# A minibinder for a sigma factor-like helix-turn-helix protein

The surface in question was mostly helical: a patch of a sigma factor-like helix-turn-helix DNA-binding protein from Actinomycetes, with greasy side chains set among charged and polar ones. A 93-residue minibinder began by covering it chiefly with helices 1 and 3.

Target: MEAHHDSNPLDRVHINDVLERLSTPHREVLTLRAWGLNEEEMAETLHLPVGTVRSRLHRARRCFQEAWYPSAA

Starting binder: EEEEEEEEEEKIKKKIAYLLFILIITINAWKHLLGKKEIIRMEQKREKFLEYFKTASPKDYKKVLILAKALFNALKNLIIRKLKKKKKKKKKQ

Backbone model:
């Protein structure tokens, strides 16, 4: 028995909010980075220029941080 | 020393949460490479893992982390296999 309603980052509502803020291209680069691929490997996997991967990864990480760790709360 | 233990447990908890999130976005991002049965199976494993984590005590967080990493690696390997298969087809053309 537990009251697990207190601001749990694993709350299904929170996870869905973060998902909705991330586009599919953002989700792709975040997963590839989590798997340990470097930017060149990501570019080959996604068939994109390295510069595009680099900028997309930067944006994706920022969007994730803002959604996952709401510092203004 | 007790404060150090609580900090370590909190760090492990955050890592588990991160890996769970990566599991979820991986399934969603790479849906087009997965069959319906594979998606359902991975989603069921995720829900079972989340239930296990919710009921786990902090003492067990290291065990929960090991399970989370195992699920993460299983999904990674599945998707990498499918991406290699797709790349091989393109080279043949």

Every structure and binding outcome here was a computed prediction, with no affinity experiment behind it. Each mutant was made from the baseline, the best design up to that point. Mutations always refer to the binder.

## Helix 1 and the helical face

The first mutant combined I22→L and W30→F. I22 had rested on the target's A34, while W30 lay against target E28, L32 and W35 and hydrogen-bonded to T31. Predicted affinity increased, and the pair became the baseline. L22 kept that contact, and F30 covered target E28, T31 and L32. The binder shifted, leaving target L10 and gaining hydrogen bonds from Y18 to the target's A34 backbone, T26 to its W35 and N28 to its N16. The smaller ring may have allowed this reseating, though neither mutation was tested alone.

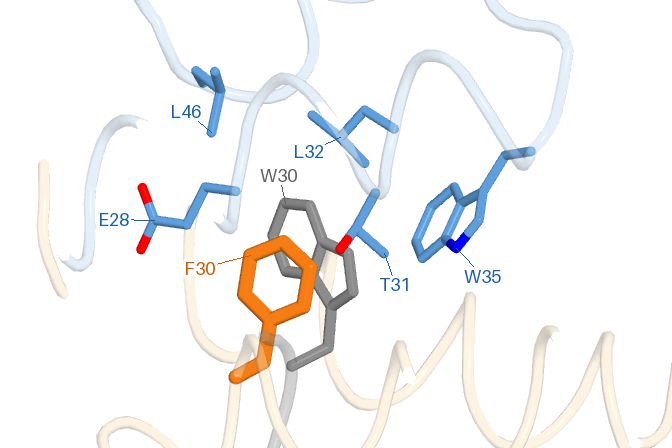
W30→F beside target E28, T31, L32 and W35, with the old side chain gray, the new one orange and the target blue. Dashes in these pictures mark polar contacts in a single prediction; the text follows the consensus of the predictions, so the two can differ.

Next came Y18→Q, F30→N and L83→I. Y18 held its new hydrogen bond, F30 covered target E28, T31 and L32, and L83 grazed target T45, L46 and H47. The mutant was predicted to bind far worse, and no reliable pose emerged. Replacing two aromatic rings with polar amides may have removed too much packing.

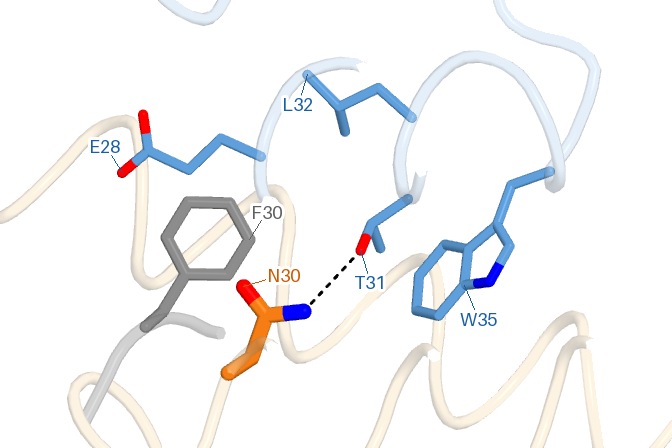
F30→N with target E28, T31, L32 and W35.

N28→F and I80→N changed the hydrogen-bond partner of target N16 and a residue brushing target T45. Predicted affinity decreased sharply. The binder docked differently, with F28 on target L30, R33, L57 and R61 and N80 bonded to target W68. A large ring at a polar site may have favored another surface.

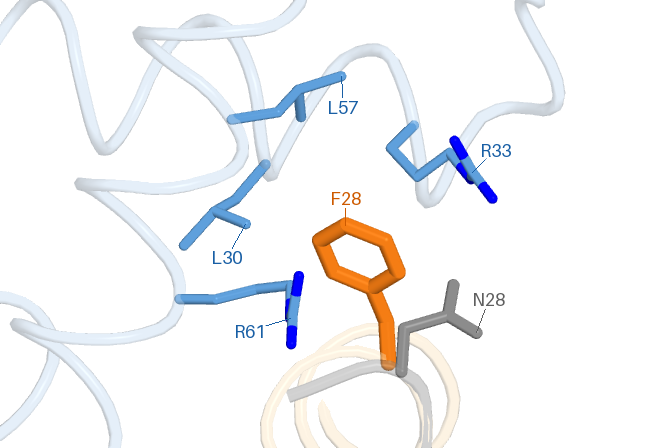
N28→F near target L30, R33, L57 and R61, with the old binder overlaid on the new pose.

Another mutant carried K14→N, F21→Y and K84→M. K14 had no stable partner, F21 leaned on target R12 and I15, and K84 skimmed target H47. This set was predicted to diminish binding. Y21 kept target R12 but lost I15, perhaps because a hydroxyl suited that greasy neighbor poorly.

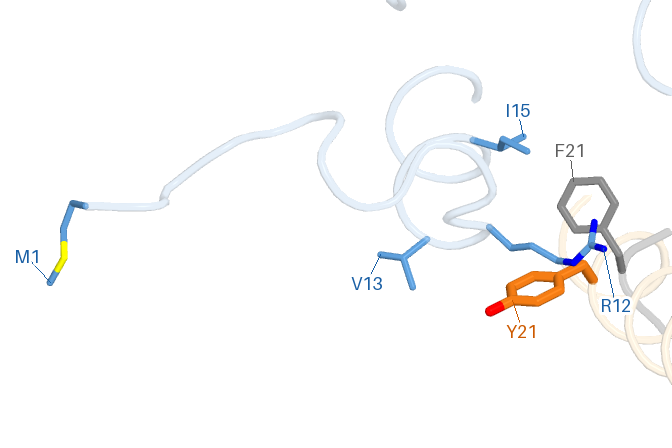
F21→Y among target M1, R12, V13 and I15.

N28→A and K31→R altered the hydrogen bond to target N16 and a salt bridge to target E20. Predicted affinity fell. Both links vanished, even though arginine kept the charge, and binder R46 came close to the like-charged target R12. Either the lost bonds or the repulsion could have been responsible.

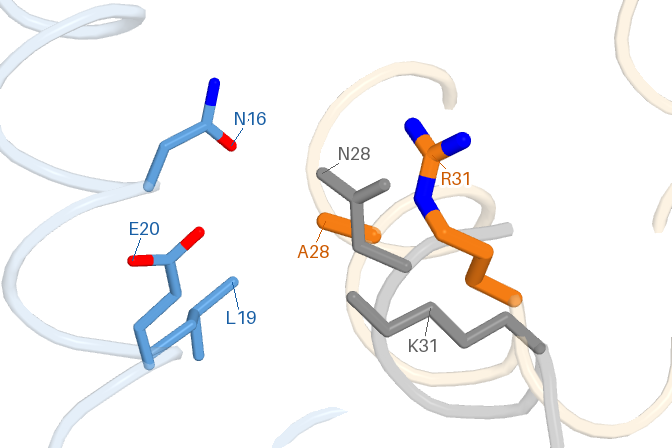
N28→A and K31→R near target N16, L19 and E20.

## Around the target's A34, W35 and T31

K14→L was paired with F72→Q. K14 lacked a steady contact, while F72, on helix 3, sat against target W35. The pair was predicted to diminish binding greatly, and the binder could not be placed with confidence. Polar glutamine may have been a poor neighbor for the tryptophan or for the binder's own core.

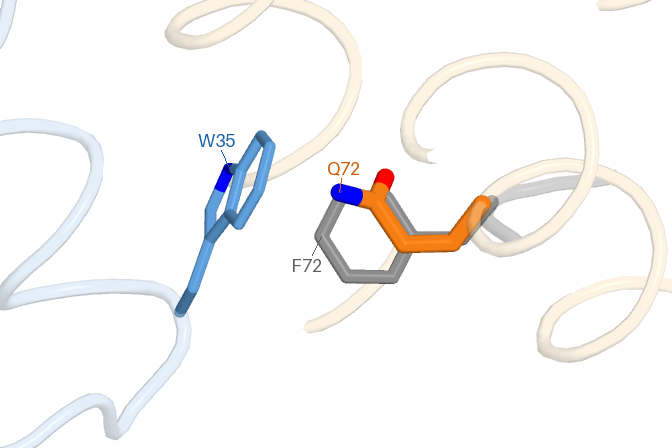
F72→Q by target W35, with the mutant overlaid on the baseline pose.

A17→F, I24→A and A29→D came together. A17 and I24 only grazed target R12 and N16, respectively, whereas A29 nestled against target R27 and T31. Predicted affinity dropped steeply, leaving no trustworthy pose. One possibility was that aspartate could not fit its charge into the alanine's snug site.

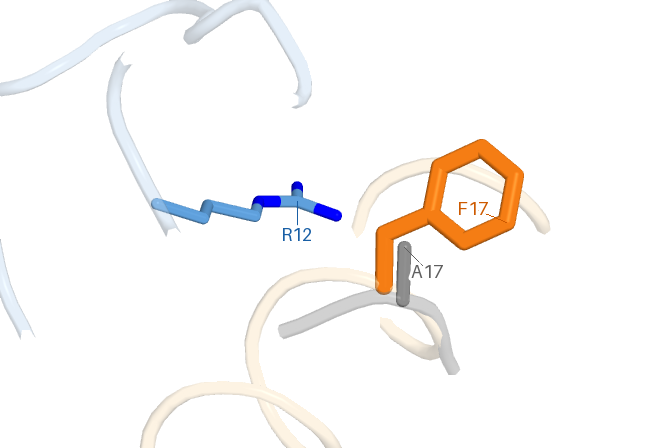
A17→F by target R12, with the mutant overlaid on the baseline pose.

With L22→F, T26→L and I80→F, three side chains grew. L22 had touched target A34, T26 had met target T31 and bonded to W35, and I80 had brushed target T45. The mutant was predicted to bind much worse and found no dependable placement. Leucine could not supply threonine's hydrogen bond, and the extra bulk may have crowded the site.

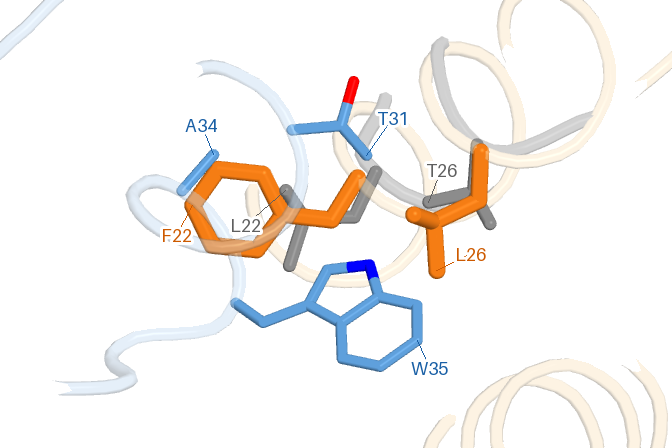
T26→L and L22→F around target T31, A34 and W35, with the mutant overlaid on the baseline pose.

A29→S, I79→M and K87→Y changed residues resting on target R27 and T31, on W35, and on H47, respectively. Predicted affinity decreased. S29 bonded to target T31, Y87 bonded to target E28, and M79 stayed on the tryptophan. However, Y18 lost its backbone bond and F30 left target L32, so the new bonds may have come at the expense of fit.

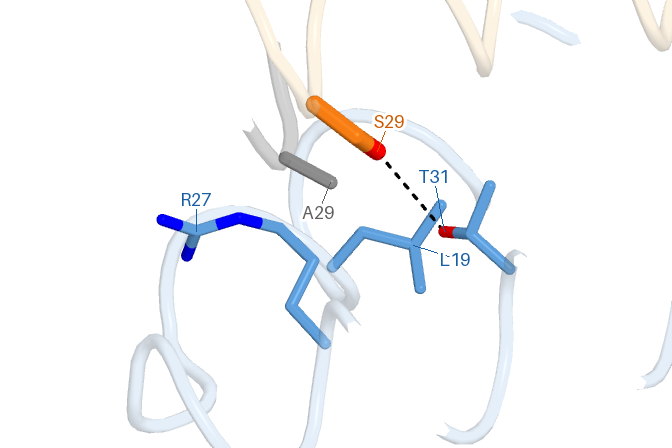
A29→S with target L19, R27 and T31.

## The polar rim and a binder loop

I24→K, on its own, replaced a residue in slight contact with target N16. It was predicted to boost binding and joined the baseline. K24 made equally little contact, but N28 gained a hydrogen bond to target E20, and Y18 settled on target R12. Lysine plausibly suited this polar, partly acidic rim better than isoleucine.

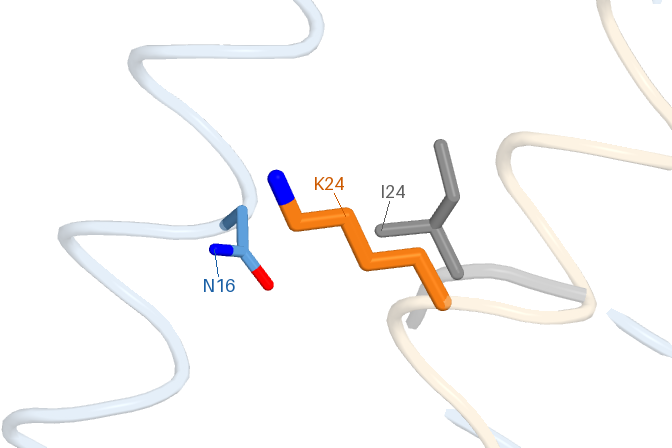
I24→K beside target N16.

S57→A changed a loop residue with no lasting target contact. The mutant was predicted to bind far worse, without a credible pose. Interface contacts did not explain this, although the serine might have supported the binder's fold.

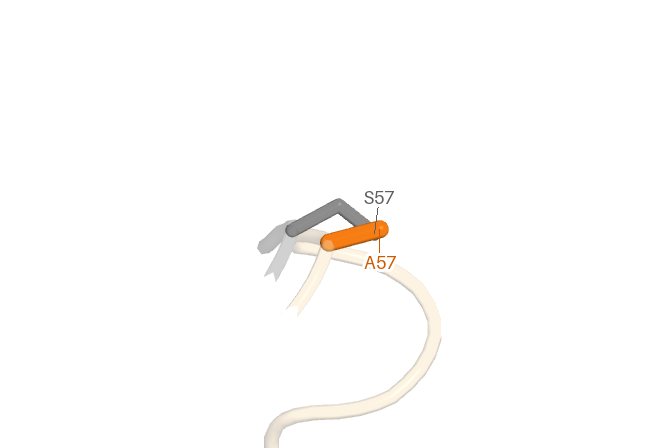
S57→A overlaid on the baseline pose, with no target residue near enough to draw.

## Near the target's L32, R12 and W35

F30→M and K84→R altered the ring covering target E28, T31 and L32 and a lysine skimming target H47. Predicted affinity decreased substantially. M30 lost target L32, while I25 left target L19, Y18 left target R12 and N28 lost its bond to target E20. A flexible methionine may have held helix 1 less well than a flat ring, though R84 could have contributed.

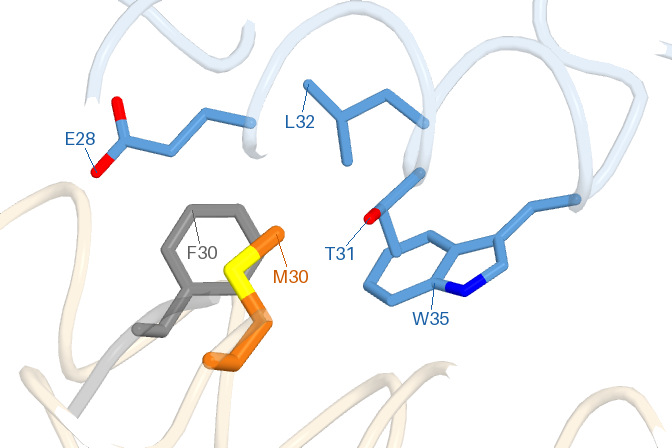
F30→M with target E28, T31, L32 and W35.

Y18→V and K76→Y followed. Y18 had been touching target R12 and bonding to the A34 backbone, and K76 had lain along target W35. The pair was predicted to diminish binding severely, and the pose became uncertain. Valine's branching is awkward in a helix, and tyrosine may have crowded the tryptophan.

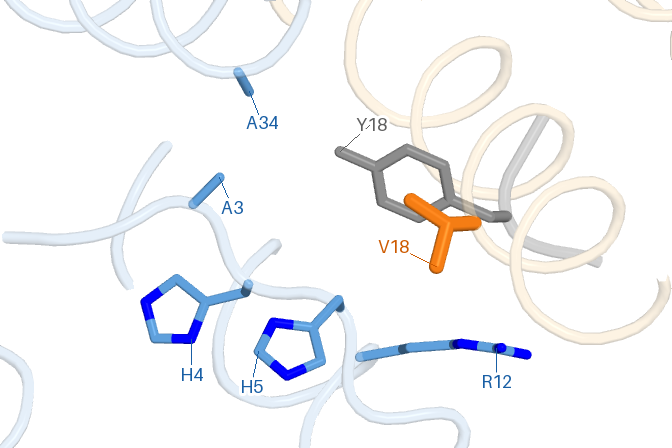
Y18→V near target H4, H5, R12 and A34.

Y18→T, T26→F and F30→I changed that same tyrosine, the threonine bonded to target W35 and the ring over target E28, T31 and L32. Predicted affinity plunged, with no convincing pose. Position 26 had again traded its hydroxyl for bulk, a plausible cause among several.

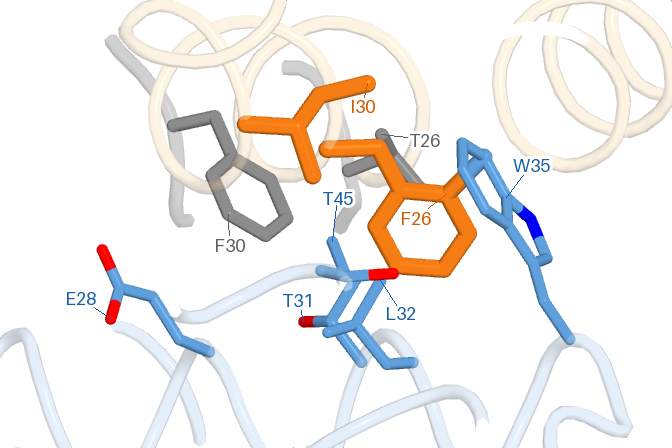
T26→F and F30→I around target E28, T31, L32 and W35.

I79→F was a lone mutation at a residue pressed against target W35. It was predicted to bind far worse. F79 hardly reached the tryptophan, and new contacts from F30 and I80 to that ring did not compensate. Isoleucine's compact shape probably mattered more than greasiness alone.

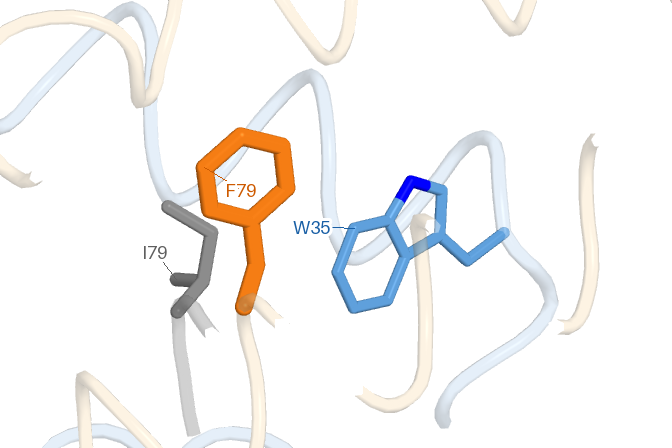
I79→F beside target W35.

L22→Y, F30→I and F72→K replaced partners of target A34, of E28, T31 and L32, and of W35, respectively. Predicted affinity fell heavily, and no pose could be trusted. Disturbing three hydrophobic contacts at once may have been too much, and the blame could not be divided.

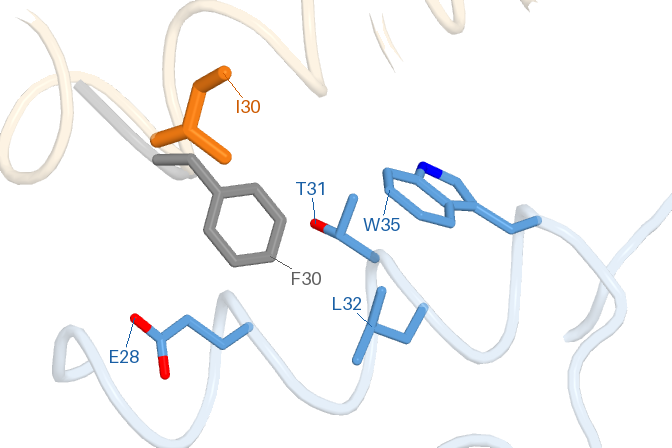
F30→I by target E28, T31, L32 and W35, with the mutant overlaid on the baseline pose.

## The flanks near the target's R12, T45 and H47

A17→E, Y18→G and E43→R came next. A17 grazed target R12, Y18 touched that arginine and bonded to the target's A34 backbone, and E43 had no steady partner. The trio was predicted to boost binding and became the baseline. E17 and G18 only brushed target R12, R43 made no stable contact, and L22 gained target W35. Glutamate may have complemented the arginine, or glycine may have let the helix settle. The tyrosine's bond was dispensable here, so its loss alone was an unlikely explanation for earlier setbacks.

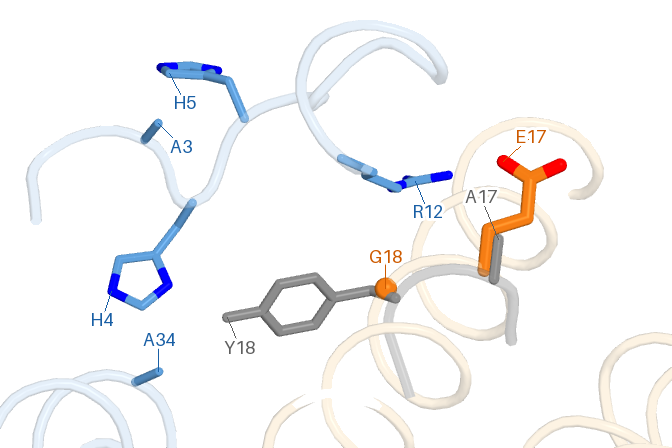
Y18→G and A17→E near target H4, H5, R12 and A34.

I80→R changed a residue that by then had no consistent target contact. Predicted affinity increased, and the arginine was kept. R80 lightly touched target W35, L37 and T45, while L22 left the tryptophan. Its reach and water-friendly tip may have suited this edge, though such faint contacts explained little.

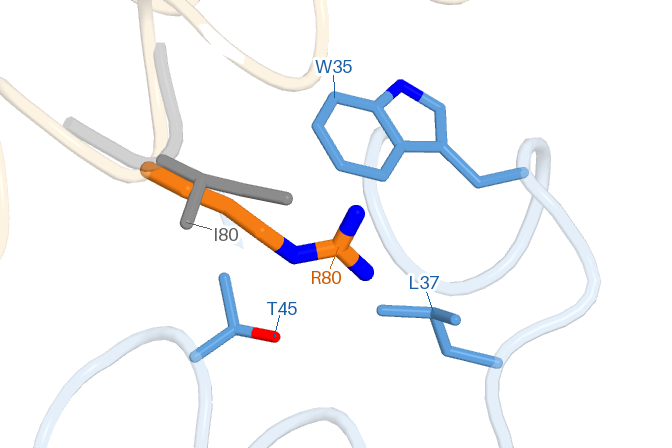
I80→R with target W35, L37 and T45.

L34→M, F72→L and K87→A altered a loop residue without a steady partner, a ring on target W35 and a lysine on target H47. The mutant was predicted to bind better, and all three were retained. M34 and L72 made no stable target contact, but L22 regained target W35, and K84 joined A87 on target H47. Smaller side chains may have let helix 3 sit closer. Position 72 evidently did not need its ring, though it may have needed to stay hydrophobic.

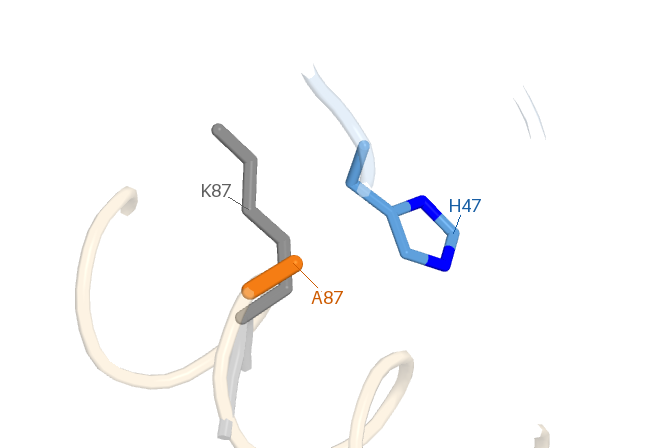
K87→A beside target H47.

## The whole interface

That mutant was the best overall, carrying A17→E, Y18→G, I22→L, I24→K, W30→F, L34→M, E43→R, F72→L, I80→R and K87→A. It was predicted to bind far better than the start, with a confidently modelled interface.

Final binder: EEEEEEEEEEKIKKKIEGLLFLLKITINAFKHLMGKKEIIRMRQKREKFLEYFKTASPKDYKKVLILAKALLNALKNLIRRKLKKKAKKKKKQ

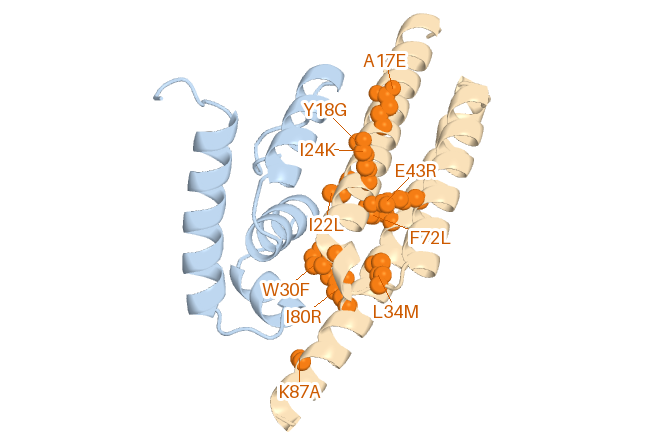
The final complex, with the target pale blue, the binder pale orange and side chains that differ from the start as orange spheres.

The predictions favored a closely fitted, largely hydrophobic helix 1: F21 on target R12 and I15, L22 on target A34 and W35, I25 on target L19, small A29 against target R27 and T31, and F30 over target E28, T31 and L32. Polar side chains added hydrogen bonds, from T26 to target W35, N28 to target E20 and H32 to target E28. On helix 3, K76 and compact I79 flanked target W35, L83 met target T45 and L46, and K84 and A87 met target H47.

At the margins, the predictions preferred lysine at binder position 24 and arginine at 80 over isoleucine. They argued most clearly against phenylalanine at 79 and alanine in place of S57. Because the other mutations came in groups, the evidence was less direct for avoiding larger rings at 22, bulk at 26, polar residues at 29 or 72, and loss of N28 or the ring at 30.